A nanobody against an HPr-rel-A system PqqD family protein

The target was an HPr-rel-A system PqqD family protein from Bacteroidota, possibly a single domain of it. Its binding site combined exposed strands with neighbouring helices and loops.

Target sequence: MKINENLAISESGFLFNPSTGESFTVNPIGAEIIELMKEGKTEAEISEKIIKSYEVDIKTLQKDLHDFSEILRHHQLLDQYEETKN

Starting nanobody (VHH) sequence: QVQLVESGGGLVQAGGSLRLSCAVSGRTLYITLLGWFRQAPGKEREFVAGIAVLAGETYVADSAKGRFTISRDNAKNSVYLQMDSLKPEDTALYYCAADRSMITRLSELGGEYDYWGQGTQVTVSS

Predicted structure:
């Protein structure tokens, strides 16, 4: 998954999508997840980092991270995943 | 999961004030918004005010602007609704609610939240 590179998130958790003109508020763990996505981390890498920083069960986190990613996709905050095959 | 317990409701004369409290406990990690909703008999539940957990920004419905203020005490895990200049139309069961989506579009603050309290009754007499 890849976050939209034009997306900016403020230190206060305000987020703006210039492609849609929509504004969002995000919580602290959501902001950290988005920053890790901007660094190119996979869901597995993000999960590993988050369980070190927060008291959360890994199975619960993996489900919640997937759900969070679908929310980001719904709001057009993820780039289209390109597949190149012959 | 998340538990929300409201208190501070009661009977008050028009023009009076009340302060509602909401104690928030449980798994609060994913909460993005905390809000107050109200439901009068025979009406749909409506958004009153909300506060963004990280940003601290507050949002108040047009019907309550200038009269109601939402605030949060992070140390006590509590959310408050200060209601001033109360009107008989404010009579309702007031609910505290929490949204856990981790991200929320600002145009949809009155949407469906994930966790709800039992409500506290506010009755404003004329």
């Amino acid at each position: 998954m890849k976050i939209n590179e034009n997306l900016a998130i403020s230190e206060s958790g305000f987020l703006f999508n210039p492609s849609t003109g929509e504004s969002f508020t995000v919580n602290p763990i959501g902001a950290e997840i988005i920053e890790l996505m901007k660094e190119g981390k996979t869901e597995a890498e993000i999960s590993e980092k988050i369980i070190k920083s927060y008291e959360v069960d890994i199975k619960t986190l993996q489900k919640d991270l997937h759900d969070f990613s679908e929310i980001l996709r719904h709001h057009q905050l993820l780039d289209q995943y390109e597949e190149t095959k012959n | 999961q998340v538990q929300l317990v409201e208190s501070g409701g009661g009977l008050v004369q028009a023009g009076g004030s009340l302060r509602l409290s909401c104690a928030v406990s449980g798994r609060t990690l994913y909460i993005t918004l905390l809000g107050w909703f109200r439901q009068a008999p025979g009406k749909e539940r409506e958004f009153v005010a909300g506060i963004a957990v990280l940003a601290g920004e507050t949002y108040v419905a047009d019907s309550a602007k200038g009269r109601f203020t939402i605030s949060r005490d992070n140390a006590k895990n509590s959310v408050y609704l200060q209601m001033d200049s109360l009107k008989p139309e404010d009579t309702a069961l007031y609910y505290c609610a929490a949204d856990r989506s981790m991200i929320t579009r600002l145009s949809e603050l009155g949407g469906e939240y994930d966790y709800w309290g039992q409500g506290t009754q506010v009755t404003v007499s004329s």

Numbering is sequential along each chain and follows no antibody scheme. All structures and effects described here were computed, and none was confirmed by experiment.

At the start, the binder's CDR3 ran along target strand residues S23 to V26 and reached F68 on a helix. CDR1 met target N27, I29, Y54, V56 and D64, while CDR2 lay against S12, G13 and P28. Each design changed the best design so far and was compared with it.

Design 1. With L29->T, L54->V and I103->V, predicted affinity worsened. In CDR1, T29 lost leucine's contact with target V56 and its backbone hydrogen bond to N27. In CDR2, V54 no longer reached target S12, G13 or V26. V103 in CDR3 kept its hydrophobic partners and added target I71, so the shortening at 29 and 54 seemed the likelier cost.

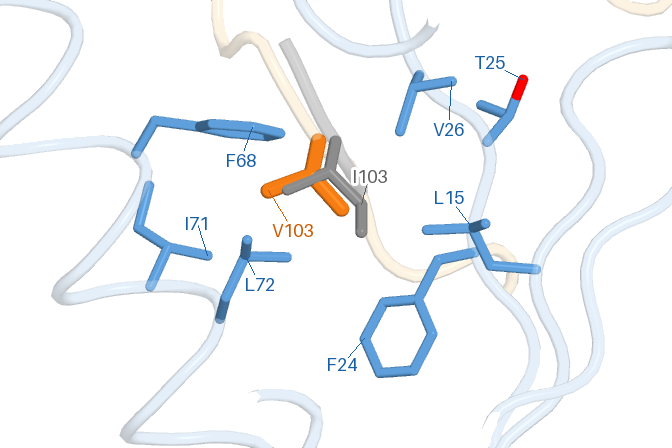
I103->V near target F24, V26, F68 and I71, with the old side chain gray, the new one orange and target residues blue. Dashes in these pictures mark polar contacts in a single prediction; a bond that most other predictions lack is treated as absent in the text.

Design 2. Under I31->V and L33->E, both in CDR1, modelled affinity moved downward. V31 preserved the backbone hydrogen bond to target N27, but E33 gave up leucine's packing against target T25 and found no lasting partner. An unpaired charge in place of a hydrophobic contact may have been unfavorable.

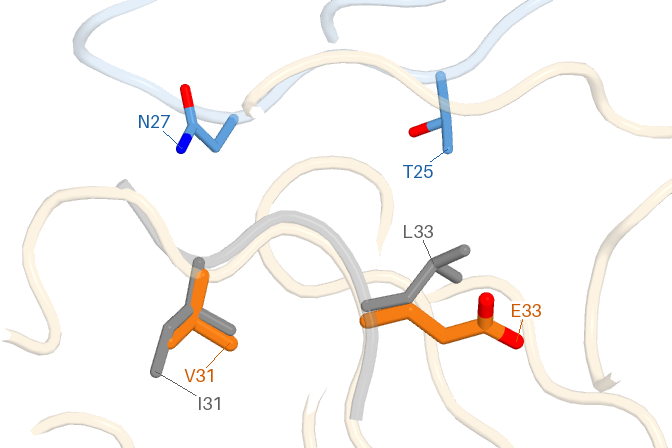
I31->V and L33->E beside target T25 and N27.

Design 3. The variant carrying L29->Y, Y30->W and L106->R showed reduced predicted binding. Y29 lost target V56 and the backbone bond to N27. W30 reached V56 but no longer hydrogen-bonded to target D64, as tyrosine had. In CDR3, R106 kept the backbone bond to target S23, yet lost T25 and brought a charge beside the aromatic F14 and F24. Any of these could have contributed.

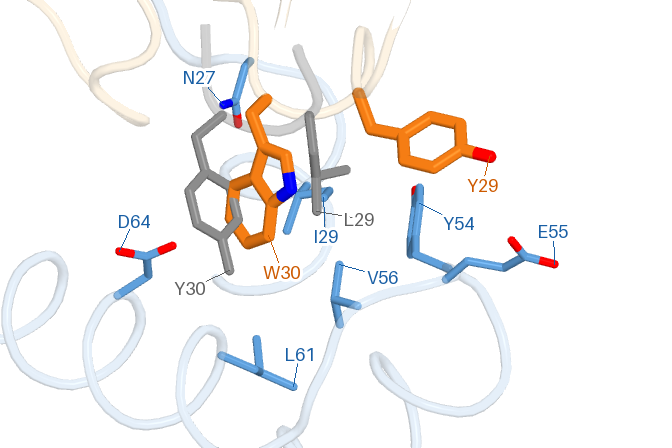
Y30->W and L29->Y among target N27, I29, Y54, V56 and D64.

Design 4. For R27->K and I103->Q, the computed outcome was strongly negative for binding. No reliable pose emerged, so the new contacts were unknown. Binder R27 in CDR1 had only grazed target V56 and T60, whereas I103 had nestled among target F24, V26 and F68. A polar amide in that hydrophobic patch was the more plausible cause.

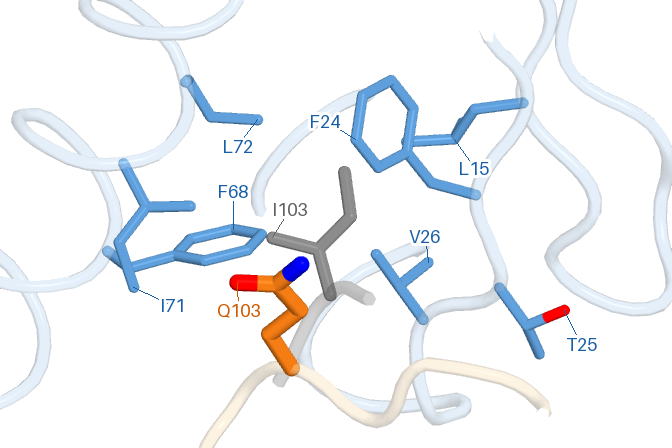
I103->Q with target F24, V26, F68 and I71.

Design 5. With Y30->E, A52->G and I103->S, predicted affinity worsened sharply. Again the complex could not be modelled with confidence. Glutamate would put a negative charge near target D64, glycine would remove a CDR2 methyl group from target T25, and serine would leave the patch around target F68 poorly filled. Their separate costs remained unknown.

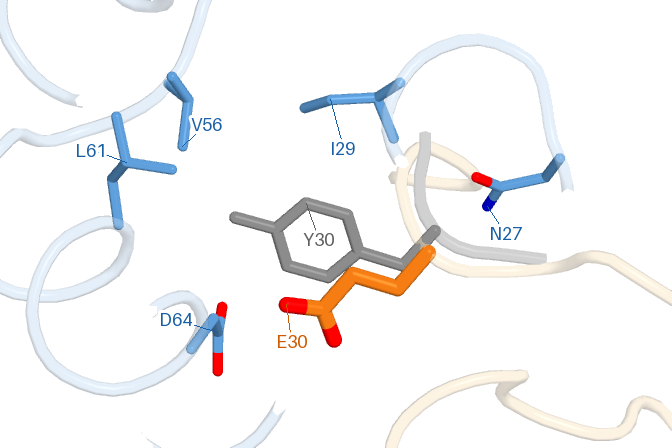
Y30->E laid onto the earlier design's pose, near target N27, I29 and D64.

Design 6. Under A55->G and L106->V, modelled affinity scarcely moved, and neither change was kept. G55 in CDR2 lost alanine's packing and backbone bond with target S12. V106 no longer reached target F14 or T25, but still lay against S23 and F24 and held its backbone bond to S23. A smaller hydrophobic residue apparently sufficed there.

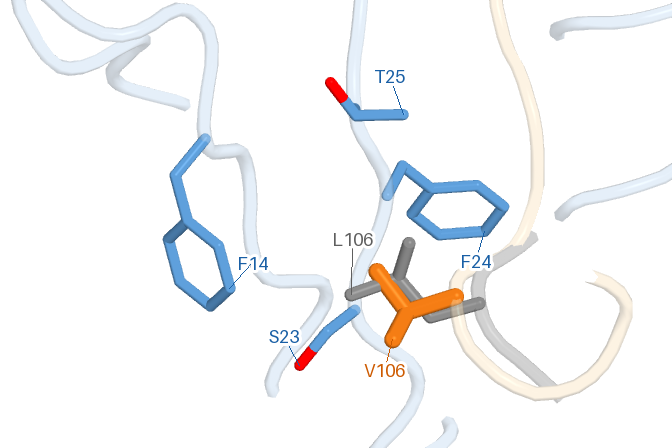
L106->V against target F14, S23, F24 and T25.

Design 7. The CDR3 variant with R100->K, M102->F and L106->P showed reduced predicted binding. K100 did not reproduce arginine's salt bridge to target D64, and binder Y30 also lost its hydrogen bond to that residue. P106, lacking a backbone NH, lost the bond to target S23 and most of its packing. F102 gained target G30, I33 and D64, but the losses probably outweighed any benefit.

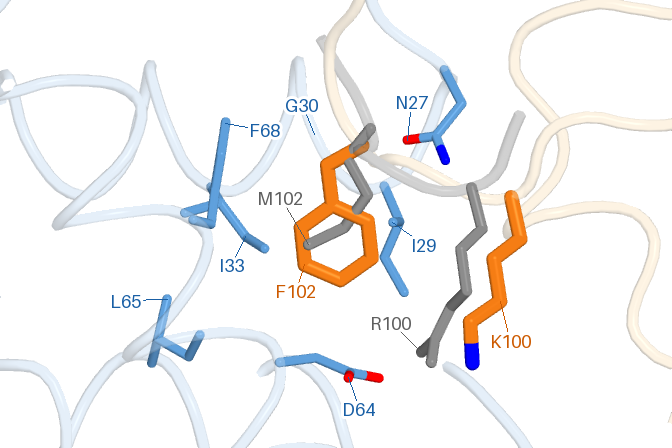
M102->F and R100->K near target I29, I33, D64 and F68.

Design 8. For L29->F, L33->V and M102->F, the computed outcome was positive for binding, and this became the best design so far. F102 kept methionine's contacts with target N27, I29 and F68 and extended to G30, I33 and D64, suggesting that a broad ring filled the space between the helices better. F29 exchanged target V56 and the backbone bond to N27 for contact with E55, while V33 largely withdrew from target T25. Binder T32 gained a hydrogen bond to N27. No single change could be credited.

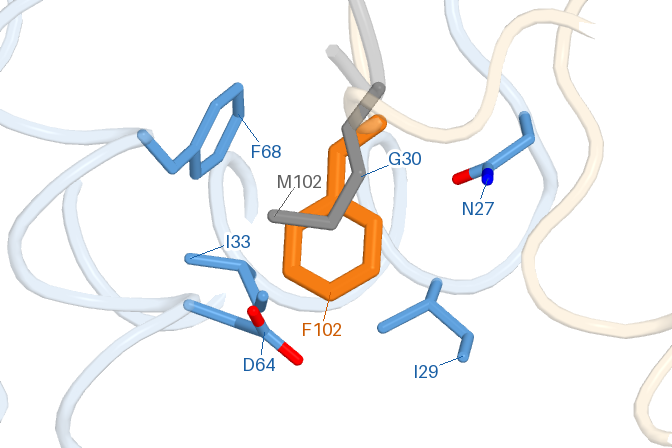
M102->F among target N27, I29, G30, I33, D64 and F68.

Design 9. With R105->P and E112->V, both in CDR3, predicted affinity was maintained, and the pair was not adopted. P105 gave up arginine's salt bridge to target E22 but still rested on F24 and H75. Neither residue at binder position 112 engaged the target consistently. The salt bridge thus appeared dispensable, as exposed ion pairs often are.

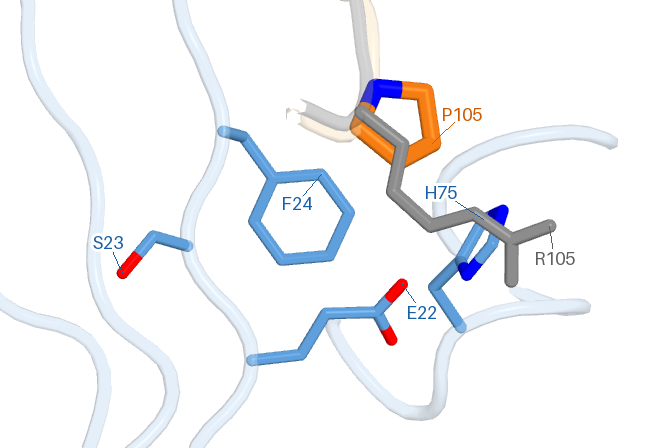
R105->P beside target E22, F24 and H75.

Design 10. Under L54->G, R105->P and E108->D, modelled affinity stayed about level, and the best design so far stood. G54 surrendered nearly all of leucine's packing on target S12, G13 and V26 to P28. P105 again lost target E22, and CDR3 position 108 made no stable contact before or after. The contacts did not explain why removing the leucine cost so little.

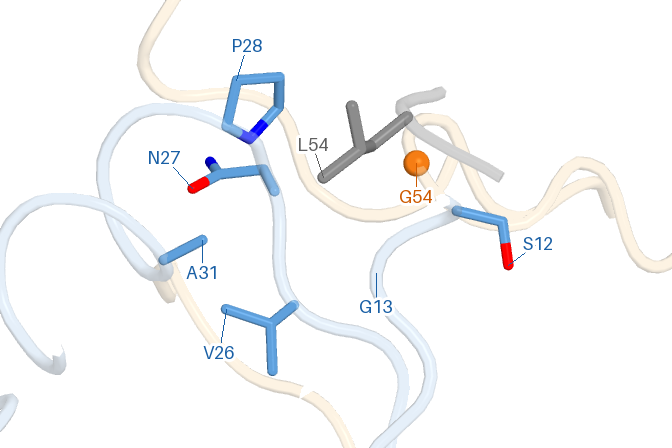
L54->G near target S12, G13, V26, N27 and P28.

Design 11. The variant with A55->G and R105->P showed improved predicted binding, and both changes were carried forward. G55 only brushed target S12, having lost the backbone bond, and P105 kept target F24 and H75 without the E22 salt bridge. Lost contacts could not account for a gain, and each change had earlier appeared in designs that stayed level. Proline may have stiffened CDR3 while glycine relaxed CDR2, but this was conjecture.

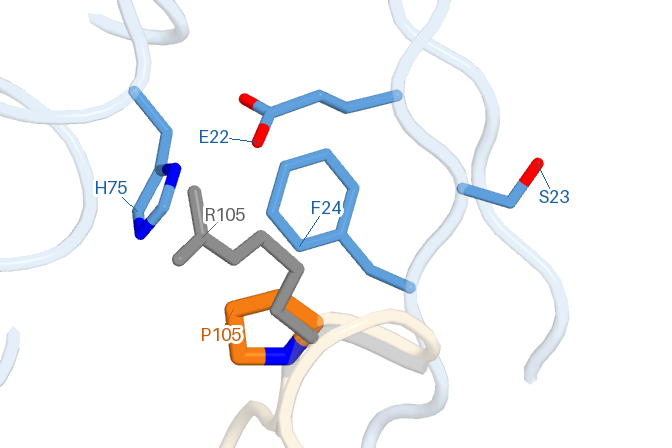
R105->P with target E22, S23, F24 and H75.

Design 12. For I31->Q and S101->V, the computed outcome was positive for binding, and both joined the best design so far. Q31 preserved the backbone bond to target N27. In CDR3, S101 had only skirted target F68 and I71, whereas V101 formed its own backbone bond to N27. Binder Y30 also gained target V56. Because the new bond used the main chain, the benefit may have come from how the loops sat.

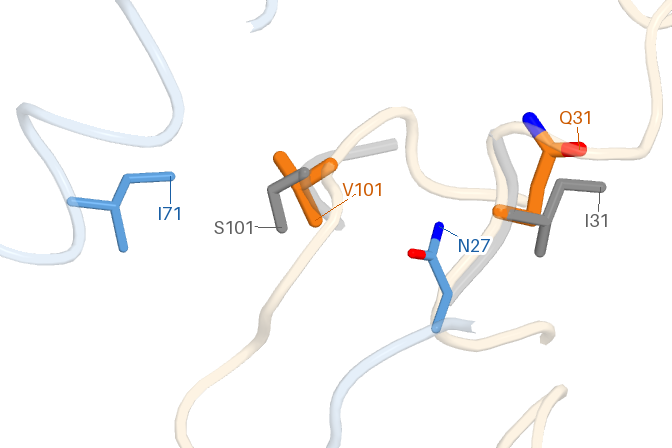
S101->V and I31->Q near target N27 and I71.

Design 13. With Y30->G and E108->F, predicted affinity worsened. G30 lost tyrosine's packing on target V56 and D64 and its hydrogen bonds to D64 and N27. Nearby, binder T32 lost its bond to N27 and F29 lost target E55. F108 found no partner, but glutamate there had only grazed target H75, so the missing tyrosine was the likelier cause.

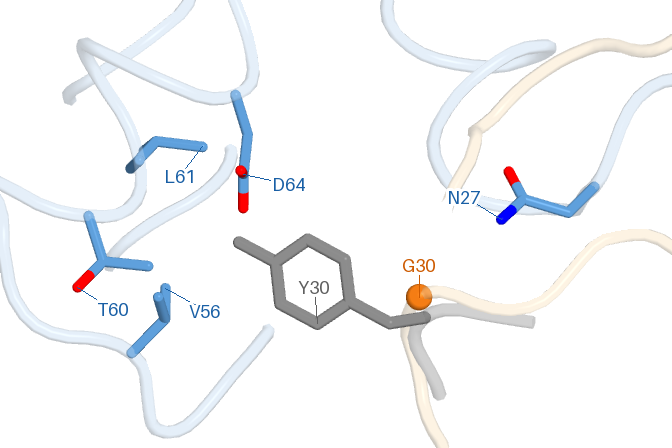
Y30->G with target N27, V56, L61 and D64.

Design 14. Under F29->L and Y30->S, modelled affinity moved downward. L29 recovered its starting contacts, including the backbone bond to target N27, but lost E55. S30 still hydrogen-bonded to target D64, yet lacked the ring's packing, and binder residues 30, 32 and 101 all lost their bonds to N27. A hydroxyl alone apparently could not replace tyrosine, although the leucine may have shared the cost.

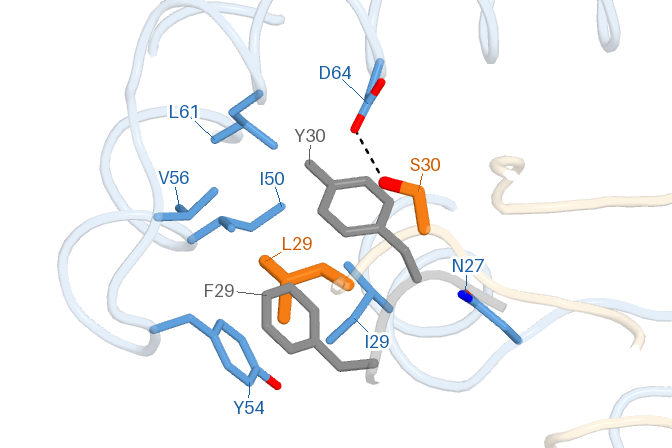
F29->L and Y30->S among target N27, I29, Y54, V56 and D64.

Design 15. The variant with F29->Y and L106->R showed reduced predicted binding. Y29 kept target Y54 and V56 and gained hydrogen bonds to N27 and the backbone of E55, while binder T32 lost its bond to N27. R106 again lost target T25. Both residues had also appeared in design 3, so their effects stayed entangled, but the added hydrogen bonds brought no net benefit.

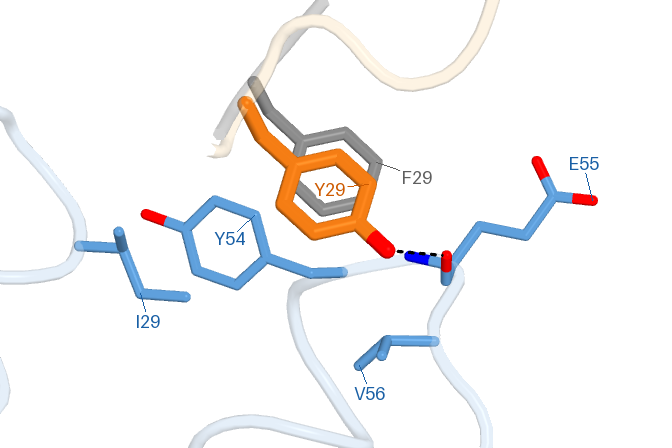
F29->Y beside target I29, Y54, E55 and V56.

Design 16. For Y30->D and T32->K, the computed outcome was strongly negative for binding. The model gave no trustworthy pose. Aspartate, like glutamate in design 5, would face a like charge at target D64. A long, charged lysine might also have fitted poorly where the compact T32 in CDR1 had rested on target T25 and V26 and bonded to N27.

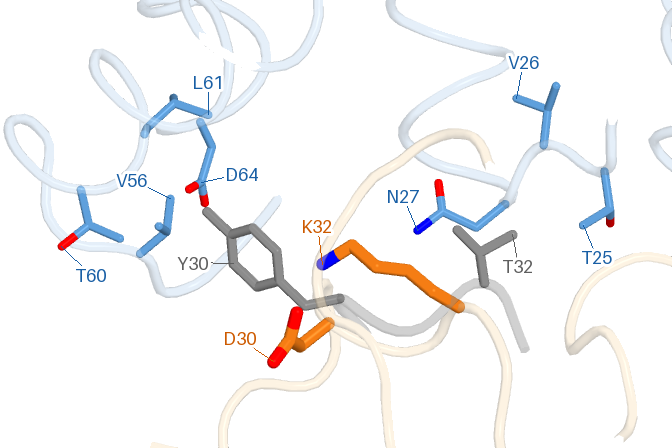
Y30->D and T32->K near target T25, V26, N27 and D64.

Design 17. With V33->T and F102->L, predicted affinity worsened. Binder position 33 stayed at the fringe of target T25. L102 kept the backbone bond to target N27 but lost G30, I33 and D64, falling back to methionine's footprint. Binder Y30 and T32 also lost their bonds to N27. This supported, without isolating, a role for the phenyl ring in design 8.

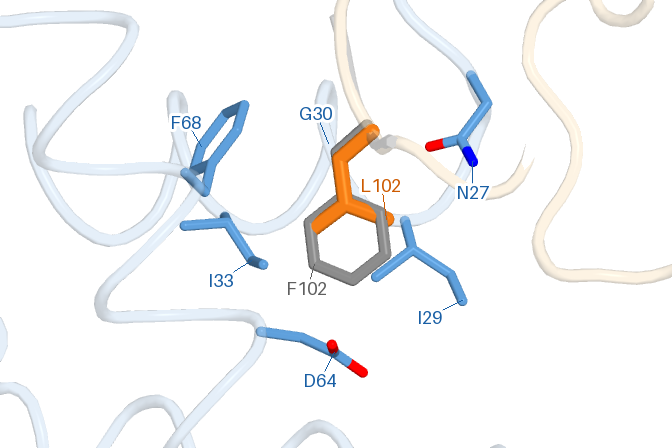
F102->L among target N27, I29, G30, I33, D64 and F68.

Design 18. Under L54->T and P105->F, modelled affinity moved steeply downward. T54 traded packing on target N27 and P28 for a hydrogen bond to the backbone of V26. F105 kept target F24 and H75 and added E22, while binder I103 lost target I71. These shifts hardly explained so large a fall, especially as glycine had been tolerated at 54. Exchanging proline for a bulky ring may have disturbed CDR3.

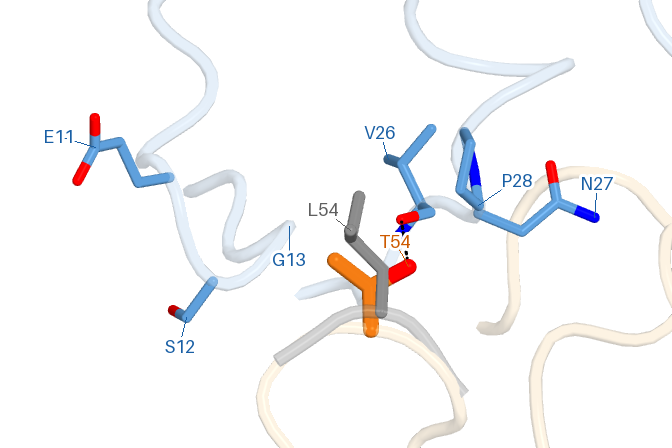
L54->T near target S12, G13, V26, N27 and P28.

Design 19. The variant with Y30->F and L54->Y showed reduced predicted binding. F30 kept target V56 and the backbone bond to N27 and picked up I29, but without a hydroxyl it lost D64. Y54 on the binder retained leucine's partners and added target V26, while binder F29 lost target E55. The missing hydrogen bond was a plausible cost, though crowding at 54 could not be excluded.

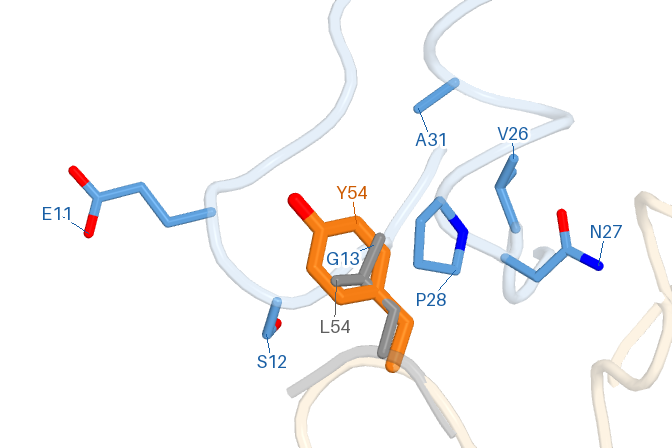
L54->Y against target S12, G13, V26, N27 and P28.

The best design overall was design 12, whose predicted binding was far better than that of the start and whose interface was modelled with confidence. It carried L29->F, I31->Q, L33->V, A55->G, S101->V, M102->F and R105->P.

Final sequence: QVQLVESGGGLVQAGGSLRLSCAVSGRTFYQTVLGWFRQAPGKEREFVAGIAVLGGETYVADSAKGRFTISRDNAKNSVYLQMDSLKPEDTALYYCAADRVFITPLSELGGEYDYWGQGTQVTVSS

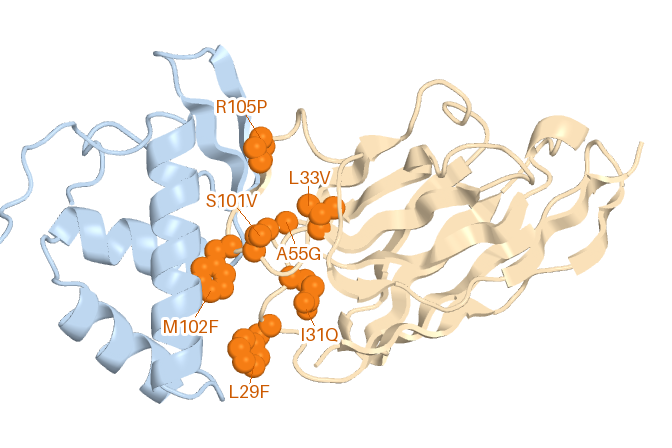
The whole final complex, with the target pale blue, the binder pale orange and side chains that differ from the start as orange spheres.

Since changes always came in groups, the preferences at single positions remained inferences. The predictions favored a binder whose main chain paired with the target's, through CDR3 positions 106, 104 and 102 to target S23, T25 and N27. Target N27 was the hub, also bonding to binder residues 30, 31, 32 and 101. Around it, the predictions favored phenylalanine at 102 between the helices, an aliphatic residue at 103 against target F24, V26 and F68, and leucine or valine at 106. In CDR1 they favored phenylalanine at 29 against the target's Y54 to V56 loop, a compact threonine at 32, and tyrosine at 30, which supplied both a ring for packing and a hydroxyl for target D64. R100 completed the pairing with D64 through a salt bridge.

The edges were more forgiving: the best design did without the salt bridge to target E22 and the backbone bond to S12, with proline at 105 and glycine at 55. At binder position 54, only leucine and glycine appeared in designs that held their predicted binding. The predictions argued most strongly against designs with acidic residues at 30, polar residues at 103, lysine at 32, or threonine at 54 together with phenylalanine at 105, and more mildly against those with arginine or proline at 106.